A phenylalanine in a loop, a short way along the chain from a pair of aspartates, is the most distinctive residue of this site on an XRE family transcriptional regulator from Rhizobiaceae. Nearby strands contribute tyrosines and cysteines. An 82-residue minibinder was mutated against this surface, and each trial was compared with the best design so far, the incumbent. All structures and binding effects described here were computed, and none was measured.

Target sequence: MSMTTPILHEVTKVSATQDVDVYIVNVDLTDMNGERYVCDYCSRPDDSFGLNPIIRAWLTDNPDFPIDPYVPPAEPTAEELRAMMPPISPRQLRLALVRNGHSLASVDAAISALPDGQEKEESQIAWEYGTSFERLSPTLQAVAGALQMAPESVDVMWSQALAI

Starting binder: MSEEVFQYYLKKFKSAKTKKEFKNDVKEYVKYLAKELNKPDPEAFIEKAEQKAKKRQEYLEIPSKAQKEDVIMYIIELIEKN

A model of the two together, with the target as the first chain:
């Protein structure tokens, strides 16, 4: 079974990347199995395999072809980063609060001061019996609010707790 | 190397739907080919093959079928020459 040499039929778009001389090229090609299709192809200058040398020659022969600028991915927001933080154990949470200057009595008082109702009772249950705490859990947010902890201070505490 | 086994792995590469699937397919082929060619340390090739695959994915969600061809040909040359 012979493998065919890939064929470059057309380049329709060239986009820059953050790496110098590395491009995303939209190409119409026939691949080594004889299949024809259009795809994006990441072309690097020092790769001698497959279609890449053909694409590199094309780029050299077409220096005036327009190159779209690199658009970096959007940076995640602070809330997106918080959602990705790993959970911590009850031991980690209690130690981290104490090490950040918050007595366990002050945490108990903060929970007790919540408005009476289902949310207060669920926070008491989560605090006393929970086996895992999420960075964005309602209990943690209520406690942090009552202790007047800025979200950034909670982020730092969370990082410290993960290391315990 | 058997043409039938090469086509099996090439089809496996081309049908991977995620970066994780493709990375695992690359590792599997490296181990197979290194063993087939009696290389004493198949693990020595995995890092280079995975780096080649990673560079093909860096600016794409997943490499195109044509780029997966490049990766399999690189793996063959890497293992045959070393």
């Amino acid at each position: 079974m012979s493998m065919t040499t890939p064929i470059l039929h057309e380049v329709t778009k060239v986009s820059a990347t953050q790496d110098v001389d590395v491009y995303i090229v939209n190409v119409d090609l026939t691949d080594m199995n004889g299949e024809r299709y259009v795809c994006d192809y990441c072309s690097r200058p020092d790769d001698s395999f497959g279609l890449n040398p053909i694409i590199r020659a094309w780029l050299t022969d077409n220096p005036d072809f327009p190159i779209d600028p690199y658009v970096p991915p959007a940076e995640p927001t602070a809330e997106e980063l918080r959602a990705m933080m790993p959970p911590i154990s009850p031991r980690q949470l209690r130690l981290a609060l104490v090490r950040n200057g918050h007595s366990l009595a002050s945490v108990d008082a903060a929970i007790s001061a919540l408005p009476d109702g289902q949310e207060k009772e669920e926070s008491q249950i989560a605090w006393e019996y929970g086996t895992s705490f999420e960075r964005l859990s309602p209990t943690l947010q209520a406690v942090a609010g009552a202790l007047q902890m800025a979200p950034e201070s909670v982020d730092v505490m969370w990082s410290q707790a993960l290391a315990i | 190397m058997s043409e039938e086994v090469f086509q099996y792995y090439l089809k496996k590469f081309k049908s991977a739907k995620t970066k994780k699937e493709f990375k695992n397919d690359v590792k599997e082929y490296v181990k197979y080919l290194a063993k087939e060619l009696n290389k004493p340390d198949p693990e020595a090739f995995i890092e280079k093959a995975e780096q080649k695959a990673k560079k093909r994915q860096e600016y794409l969600e997943i490499p195109s079928k044509a780029q997966k061809e490049d990766v399999i040909m690189y793996i063959i040359e890497l293992i045959e020459k070393n």

## Trial 1: positions 65 and 70

With lysine 65 to isoleucine and aspartate 70 to tyrosine, both in the binder's fourth helix, predicted binding was far weaker. Lys65 had formed a salt bridge with the target's Glu35, and Asp70 a hydrogen bond with its Tyr41. The variant could not be placed reliably, and neither mutation could be blamed alone.

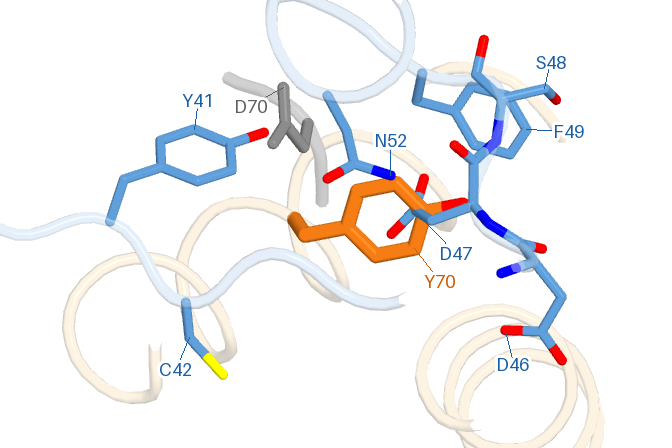
Aspartate 70 to tyrosine, laid onto the earlier pose near the target's Tyr41, Asp47 and Phe49, with the old side chain gray, the new one orange and target residues blue. Here and below, any dashes link polar atoms that lie close in one sampled model; the description keeps to bonds found in a majority of the models.

## Trial 2: positions 64 and 70

Serine 64 to leucine and aspartate 70 to threonine had a strongly negative predicted effect, leaving no trustworthy pose. From its loop, binder Ser64 had hydrogen-bonded to the backbone of the target's Asp40. Leucine has no hydroxyl to offer, and threonine may have been too short to reach the target's Tyr41.

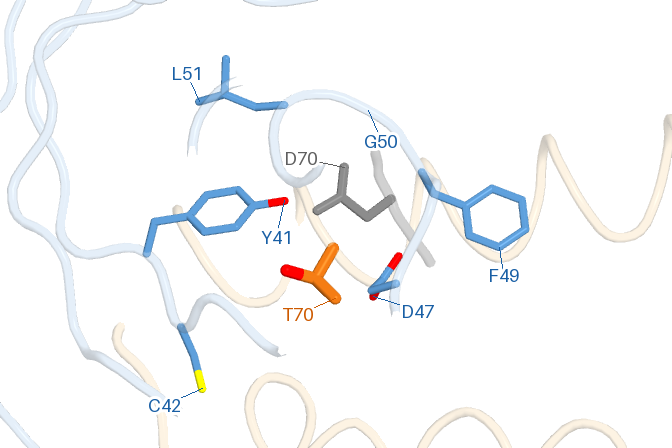
Aspartate 70 to threonine, laid onto the earlier pose near the target's Tyr41 and Phe49.

## Trial 3: positions 3 and 64

Glutamate 3 to methionine and serine 64 to alanine left predicted binding essentially unchanged, so the starting design stayed. The new methionine, in the first helix, lay against the target's Met1. Alanine still touched the target's Cys39 but gave up the bond to Asp40, which therefore seemed dispensable.

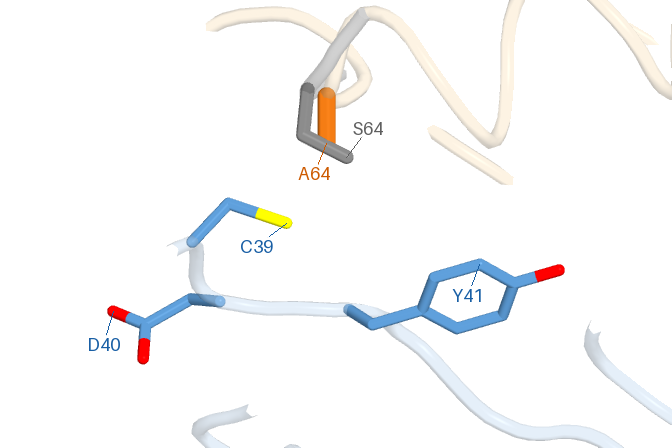
Serine 64 to alanine, beside the target's Cys39 and Asp40.

## Trial 4: positions 66 and 74

The variant with alanine 66 to tryptophan and tyrosine 74 to valine was expected to be a much weaker binder, and had no credible pose. In the fourth helix, Ala66 had nestled among the target's Leu29, Tyr37 and Tyr41, while Tyr74 had rested on its Phe49. Tryptophan probably overfilled the first space, and valine removed a ring from the second.

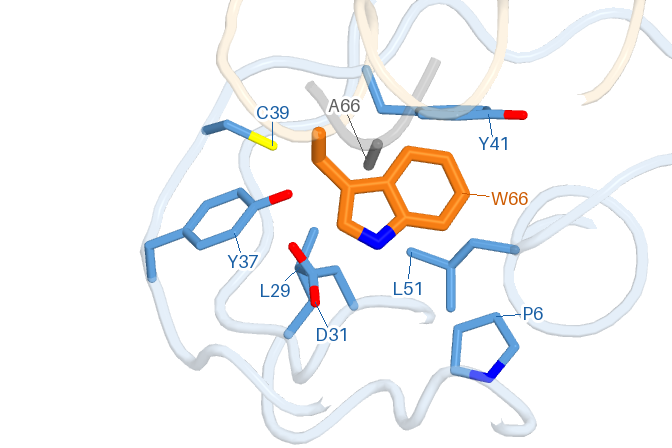
Alanine 66 to tryptophan, among the target's Leu29, Tyr37 and Tyr41.

## Trial 5: positions 3 and 56

After glutamate 3 to aspartate and arginine 56 to asparagine, predicted binding was stronger, and this variant became the incumbent. Binder Asp3 made no lasting contact. In the third helix, Asn56 surrendered arginine's salt bridge with the target's Asp47 and only grazed that residue and Cys42. The contacts did not explain the gain.

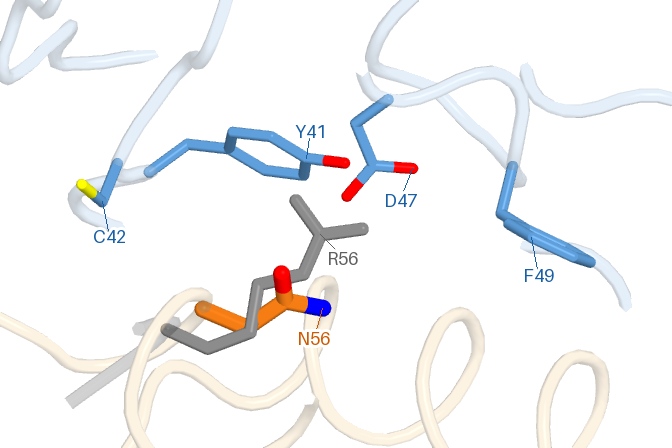
Arginine 56 to asparagine, near the target's Cys42 and Asp47.

## Trial 6: positions 6 and 58

Phenylalanine 6 to leucine, together with glutamate 58 to leucine, made predicted binding far weaker, with no dependable pose. Binder Phe6 had leaned on the target's Met3 and Met32. Glu58, in the binder's loop, had paired with the target's Arg44 despite lying near the like-charged Asp19, and losing that salt bridge may have been costly.

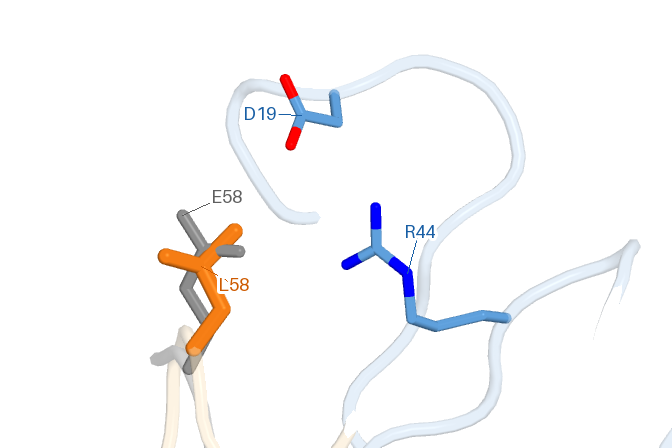
Glutamate 58 to leucine, near the target's Asp19 and Arg44.

## Trial 7: positions 14 and 64

The predicted effect of lysine 14 to arginine and serine 64 to aspartate was negative. Arginine, in the first helix, extended lysine's salt bridge with the target's Asp31 to Glu35 as well. The new aspartate touched the target's Cys39 but lost the backbone bond to Asp40. Since alanine had tolerated that loss, adding negative charge beside an acidic residue was a likelier cause.

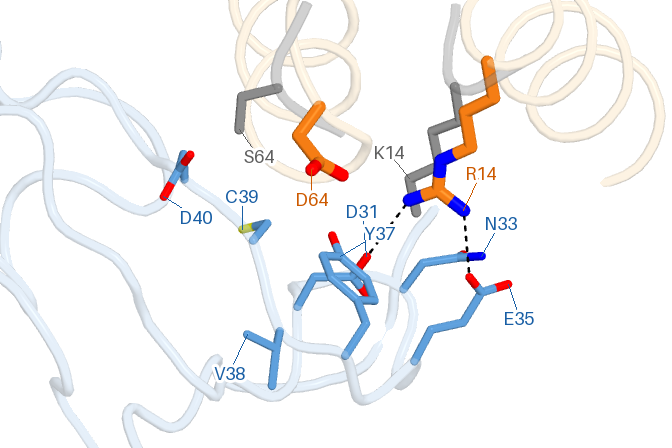
Lysine 14 to arginine and serine 64 to aspartate, with the target's Asp31, Glu35, Cys39 and Asp40.

## Trial 8: positions 69 and 74

Glutamate 69 to valine and tyrosine 74 to tryptophan gave a design expected to be a stronger binder, and it replaced the incumbent. Glu69, in the fourth helix, had pressed its charge close to the target's Asp31. Valine kept the packing against Asp31 and Met32 without that repulsion, though it lost a hydrogen bond to the Met32 backbone. Tryptophan offered the target's Phe49 a broader ring. Either change could have helped.

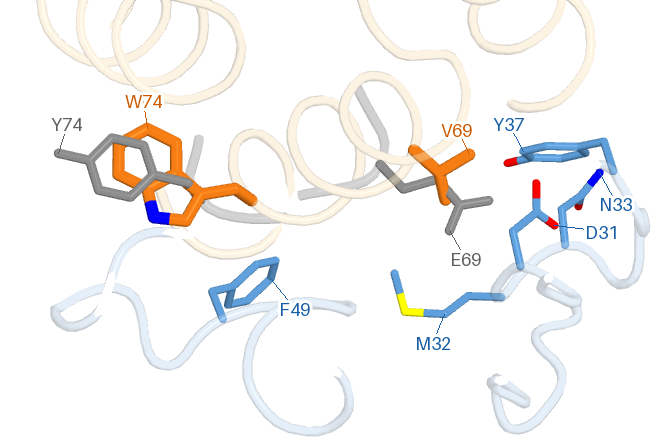
Glutamate 69 to valine and tyrosine 74 to tryptophan, with the target's Asp31, Met32 and Phe49.

## Trial 9: positions 59 and 73

Tyrosine 59 to histidine and methionine 73 to phenylalanine had a positive predicted effect, and both were carried forward. The smaller ring at loop position 59 preserved the hydrogen bond to the target's Asp19 and the packing on Thr17 and Ile24, exchanging Gln18 and Val22 for Cys42. Binder Phe73 retained the target's Met3, Met32 and Phe49 and also reached Asn33. An aromatic ring plausibly suited this largely hydrophobic patch, although its share of the gain was unknown.

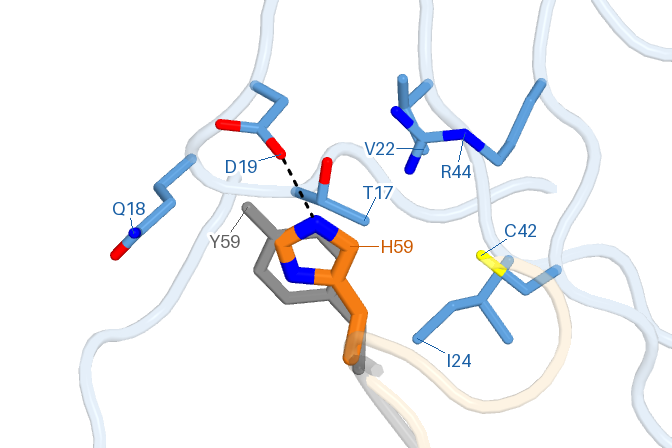
Tyrosine 59 to histidine, among the target's Thr17, Asp19, Ile24 and Cys42.

## Trial 10: positions 1 and 6

Predicted binding with methionine 1 to leucine and phenylalanine 6 to valine was weaker. The binder's first residue only brushed the target's Met1 in either form. Valine still packed against that methionine, as phenylalanine had, so the contacts offered no clear reason.

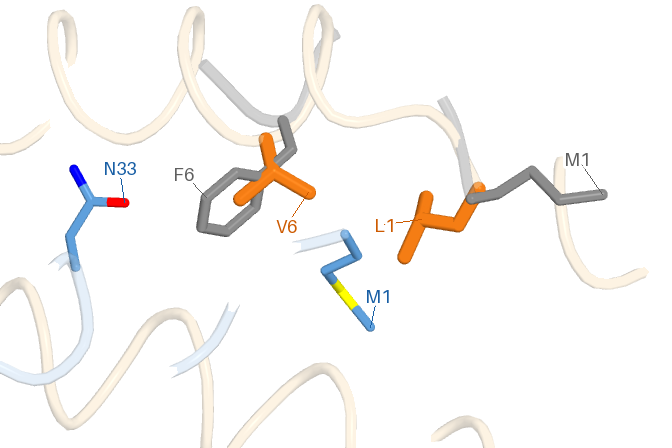
Methionine 1 to leucine and phenylalanine 6 to valine, near the target's Met1 and Asn33.

## Trial 11: positions 73 and 77

Introducing phenylalanine 73 to threonine and glutamate 77 to glutamine produced what was expected to be a weaker binder. Threonine still met the target's Met3, Met32 and Phe49 but no longer its Asn33. Position 77 scarcely reached the target before or after, which pointed toward the small, polar threonine covering the hydrophobic patch less well.

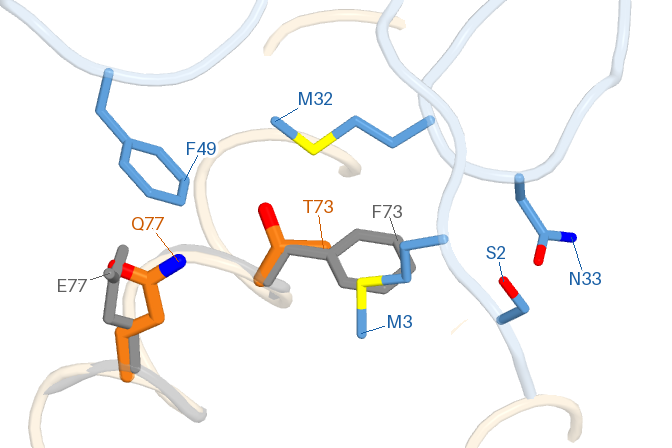
Phenylalanine 73 to threonine and glutamate 77 to glutamine, near the target's Met3, Met32, Asn33 and Phe49.

## Trial 12: positions 6 and 67

For phenylalanine 6 to leucine with glutamine 67 to tyrosine, the predicted effect was neutral, and the incumbent stood. Leucine let go of the target's Met1. Tyrosine, in the fourth helix, stayed against the target's Tyr41 but lost glutamine's packing and backbone hydrogen bond at Cys42. The tolerance of leucine here cast more suspicion on the mutation at 58 in trial 6, though the background had changed.

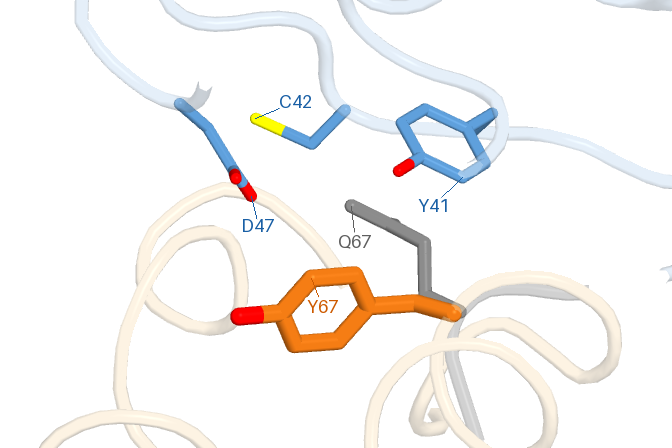
Glutamine 67 to tyrosine, beside the target's Tyr41 and Cys42.

## Trial 13: positions 6 and 60

When phenylalanine 6 to leucine was paired with leucine 60 to glutamine, predicted binding was weaker. Binder Leu6 merely skimmed the target's Ser2. Glutamine occupied the same loop position against the target's Ile24 and Cys42, but brought an amide to a nonpolar surface. Given trial 12, it was the more probable cause.

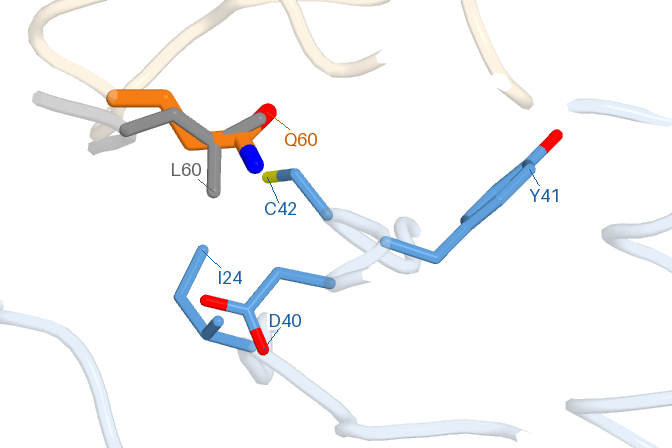
Leucine 60 to glutamine, against the target's Ile24 and Cys42.

## Trial 14: positions 52 and 66

Lysine 52 to histidine and alanine 66 to histidine had a large negative predicted effect. The third helix lost the salt bridge from Lys52 to the target's Asp47. His66 touched more of the target, adding Asp31 and Leu51, yet lost alanine's backbone hydrogen bond to Tyr37. As with tryptophan, the ring may have been too bulky.

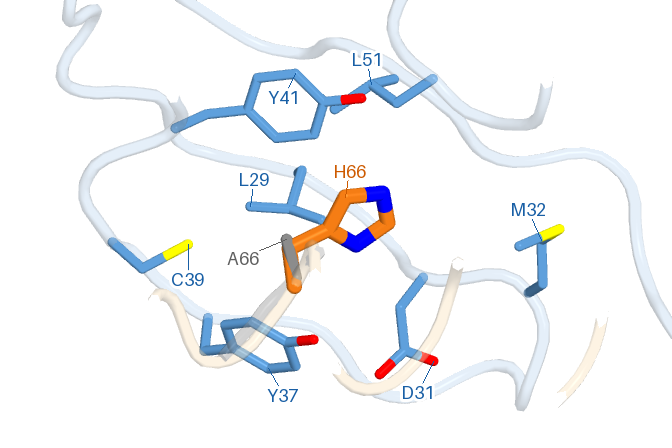
Alanine 66 to histidine, with the old binder laid onto the new pose, among the target's Leu29, Asp31, Tyr37, Tyr41 and Leu51.

## Trial 15: positions 67 and 70

The design bearing glutamine 67 to asparagine and aspartate 70 to tyrosine was expected to be a weaker binder. The shorter asparagine hardly reached the target's Tyr41 and Cys42. The new tyrosine lay on the target's Met32 and Phe49 and hydrogen-bonded to its Asp47, but these gains apparently did not repay the losses, which included aspartate's bonds to Tyr41 and the Leu51 backbone.

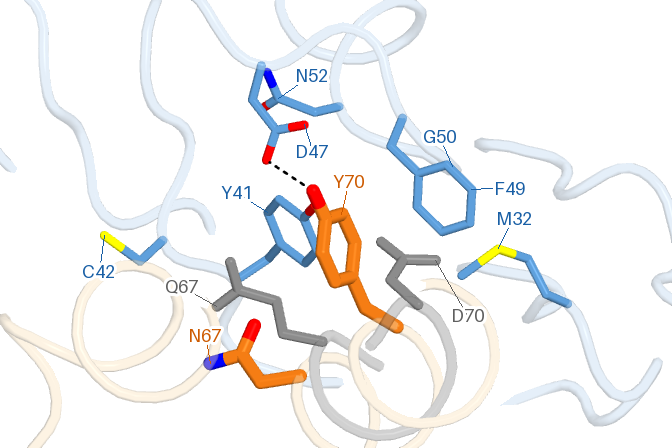
Glutamine 67 to asparagine and aspartate 70 to tyrosine, near the target's Tyr41, Cys42, Asp47 and Phe49.

## Trial 16: positions 65 and 77

With lysine 65 to tyrosine and glutamate 77 to isoleucine, predicted binding was about the same, and neither was kept. Tyrosine retained contact with the target's Tyr37 but lost the salt bridge to Glu35. Isoleucine added packing on the target's Met3 and Phe49. Either the changes offset each other or both mattered little.

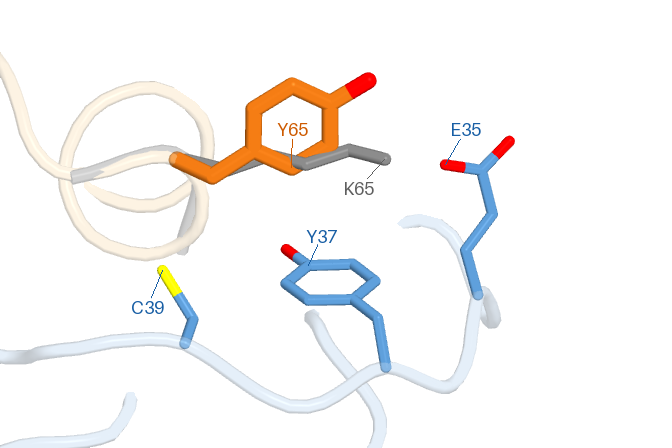
Lysine 65 to tyrosine, beside the target's Glu35 and Tyr37.

## Trial 17: positions 70 and 74

Aspartate 70 to glutamate and tryptophan 74 to tyrosine made no appreciable difference to predicted binding, so the incumbent remained. Glutamate preserved the hydrogen bonds to the target's Tyr41 and Leu51 backbone, suggesting that a carboxylate of either length served. Tyrosine still covered the target's Phe49, hinting that valine had mattered more than tryptophan in trial 8.

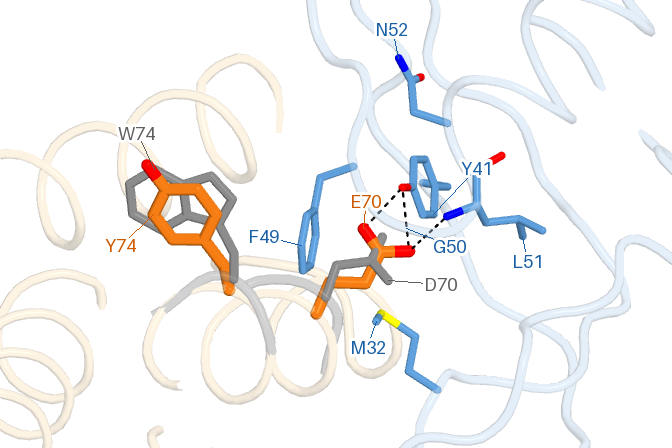
Aspartate 70 to glutamate and tryptophan 74 to tyrosine, with the target's Tyr41, Phe49 and Leu51.

## Trial 18: positions 6 and 7

Phenylalanine 6 to isoleucine and glutamine 7 to asparagine had a negative predicted effect. The first helix lost its packing on the target's Met1 and a glancing contact with Asn33, and binder Phe73 also parted from Asn33. The shorter side chains may have loosened this edge of the interface.

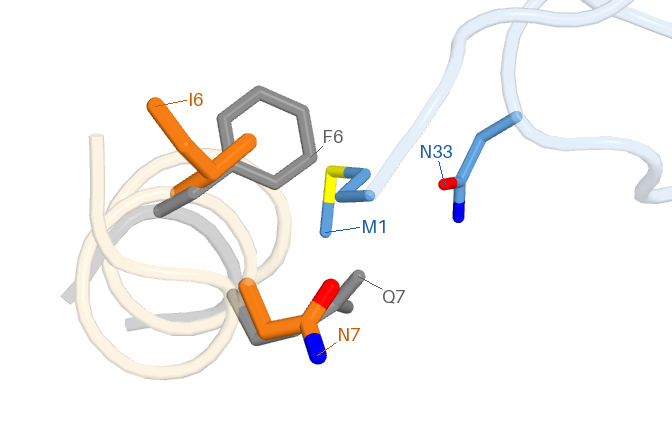
Phenylalanine 6 to isoleucine and glutamine 7 to asparagine, near the target's Met1 and Asn33.

## What the target wants

The best design was that of trial 9, which carried Asp3, Asn56, His59, Val69, Phe73 and Trp74. Its interface was modelled with confidence, and it was expected to be a far stronger binder than the starting design.

Final binder: MSDEVFQYYLKKFKSAKTKKEFKNDVKEYVKYLAKELNKPDPEAFIEKAEQKAKKNQEHLEIPSKAQKVDVIFWIIELIEKN

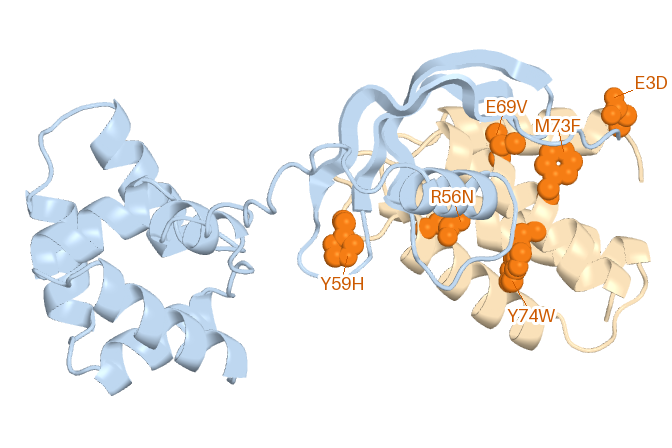
The whole final complex, with the target pale blue, the binder pale orange and side chains that differ from the start as orange spheres.

Because mutations came in pairs, each positional preference was an inference. The fourth helix carried much of the interface. There the predictions favored a small residue at 66 among the target's Leu29, Tyr37 and Tyr41, glutamine or tyrosine at 67, and a carboxylate at 70 to bond with the target's Tyr41 and Leu51 backbone. They also favored valine at 69 beside the target's Asp31, phenylalanine at 73 over its methionines, and an aromatic ring at 74 on its Phe49.

In the binder's loop, the predictions favored glutamate at 58 opposite the target's Arg44, histidine at 59 against its Asp19, leucine at 60 on its Ile24, and a small, uncharged residue at 64. Binder Lys14 and Lys52 supplied salt bridges to the acidic surface, and no variant replacing Phe6 improved predicted binding. The changes to avoid, on these predictions, were bulk at 64 or 66, negative charge at 64 or 69, polar replacements at 60 or 73, and loss of the carboxylate at 70.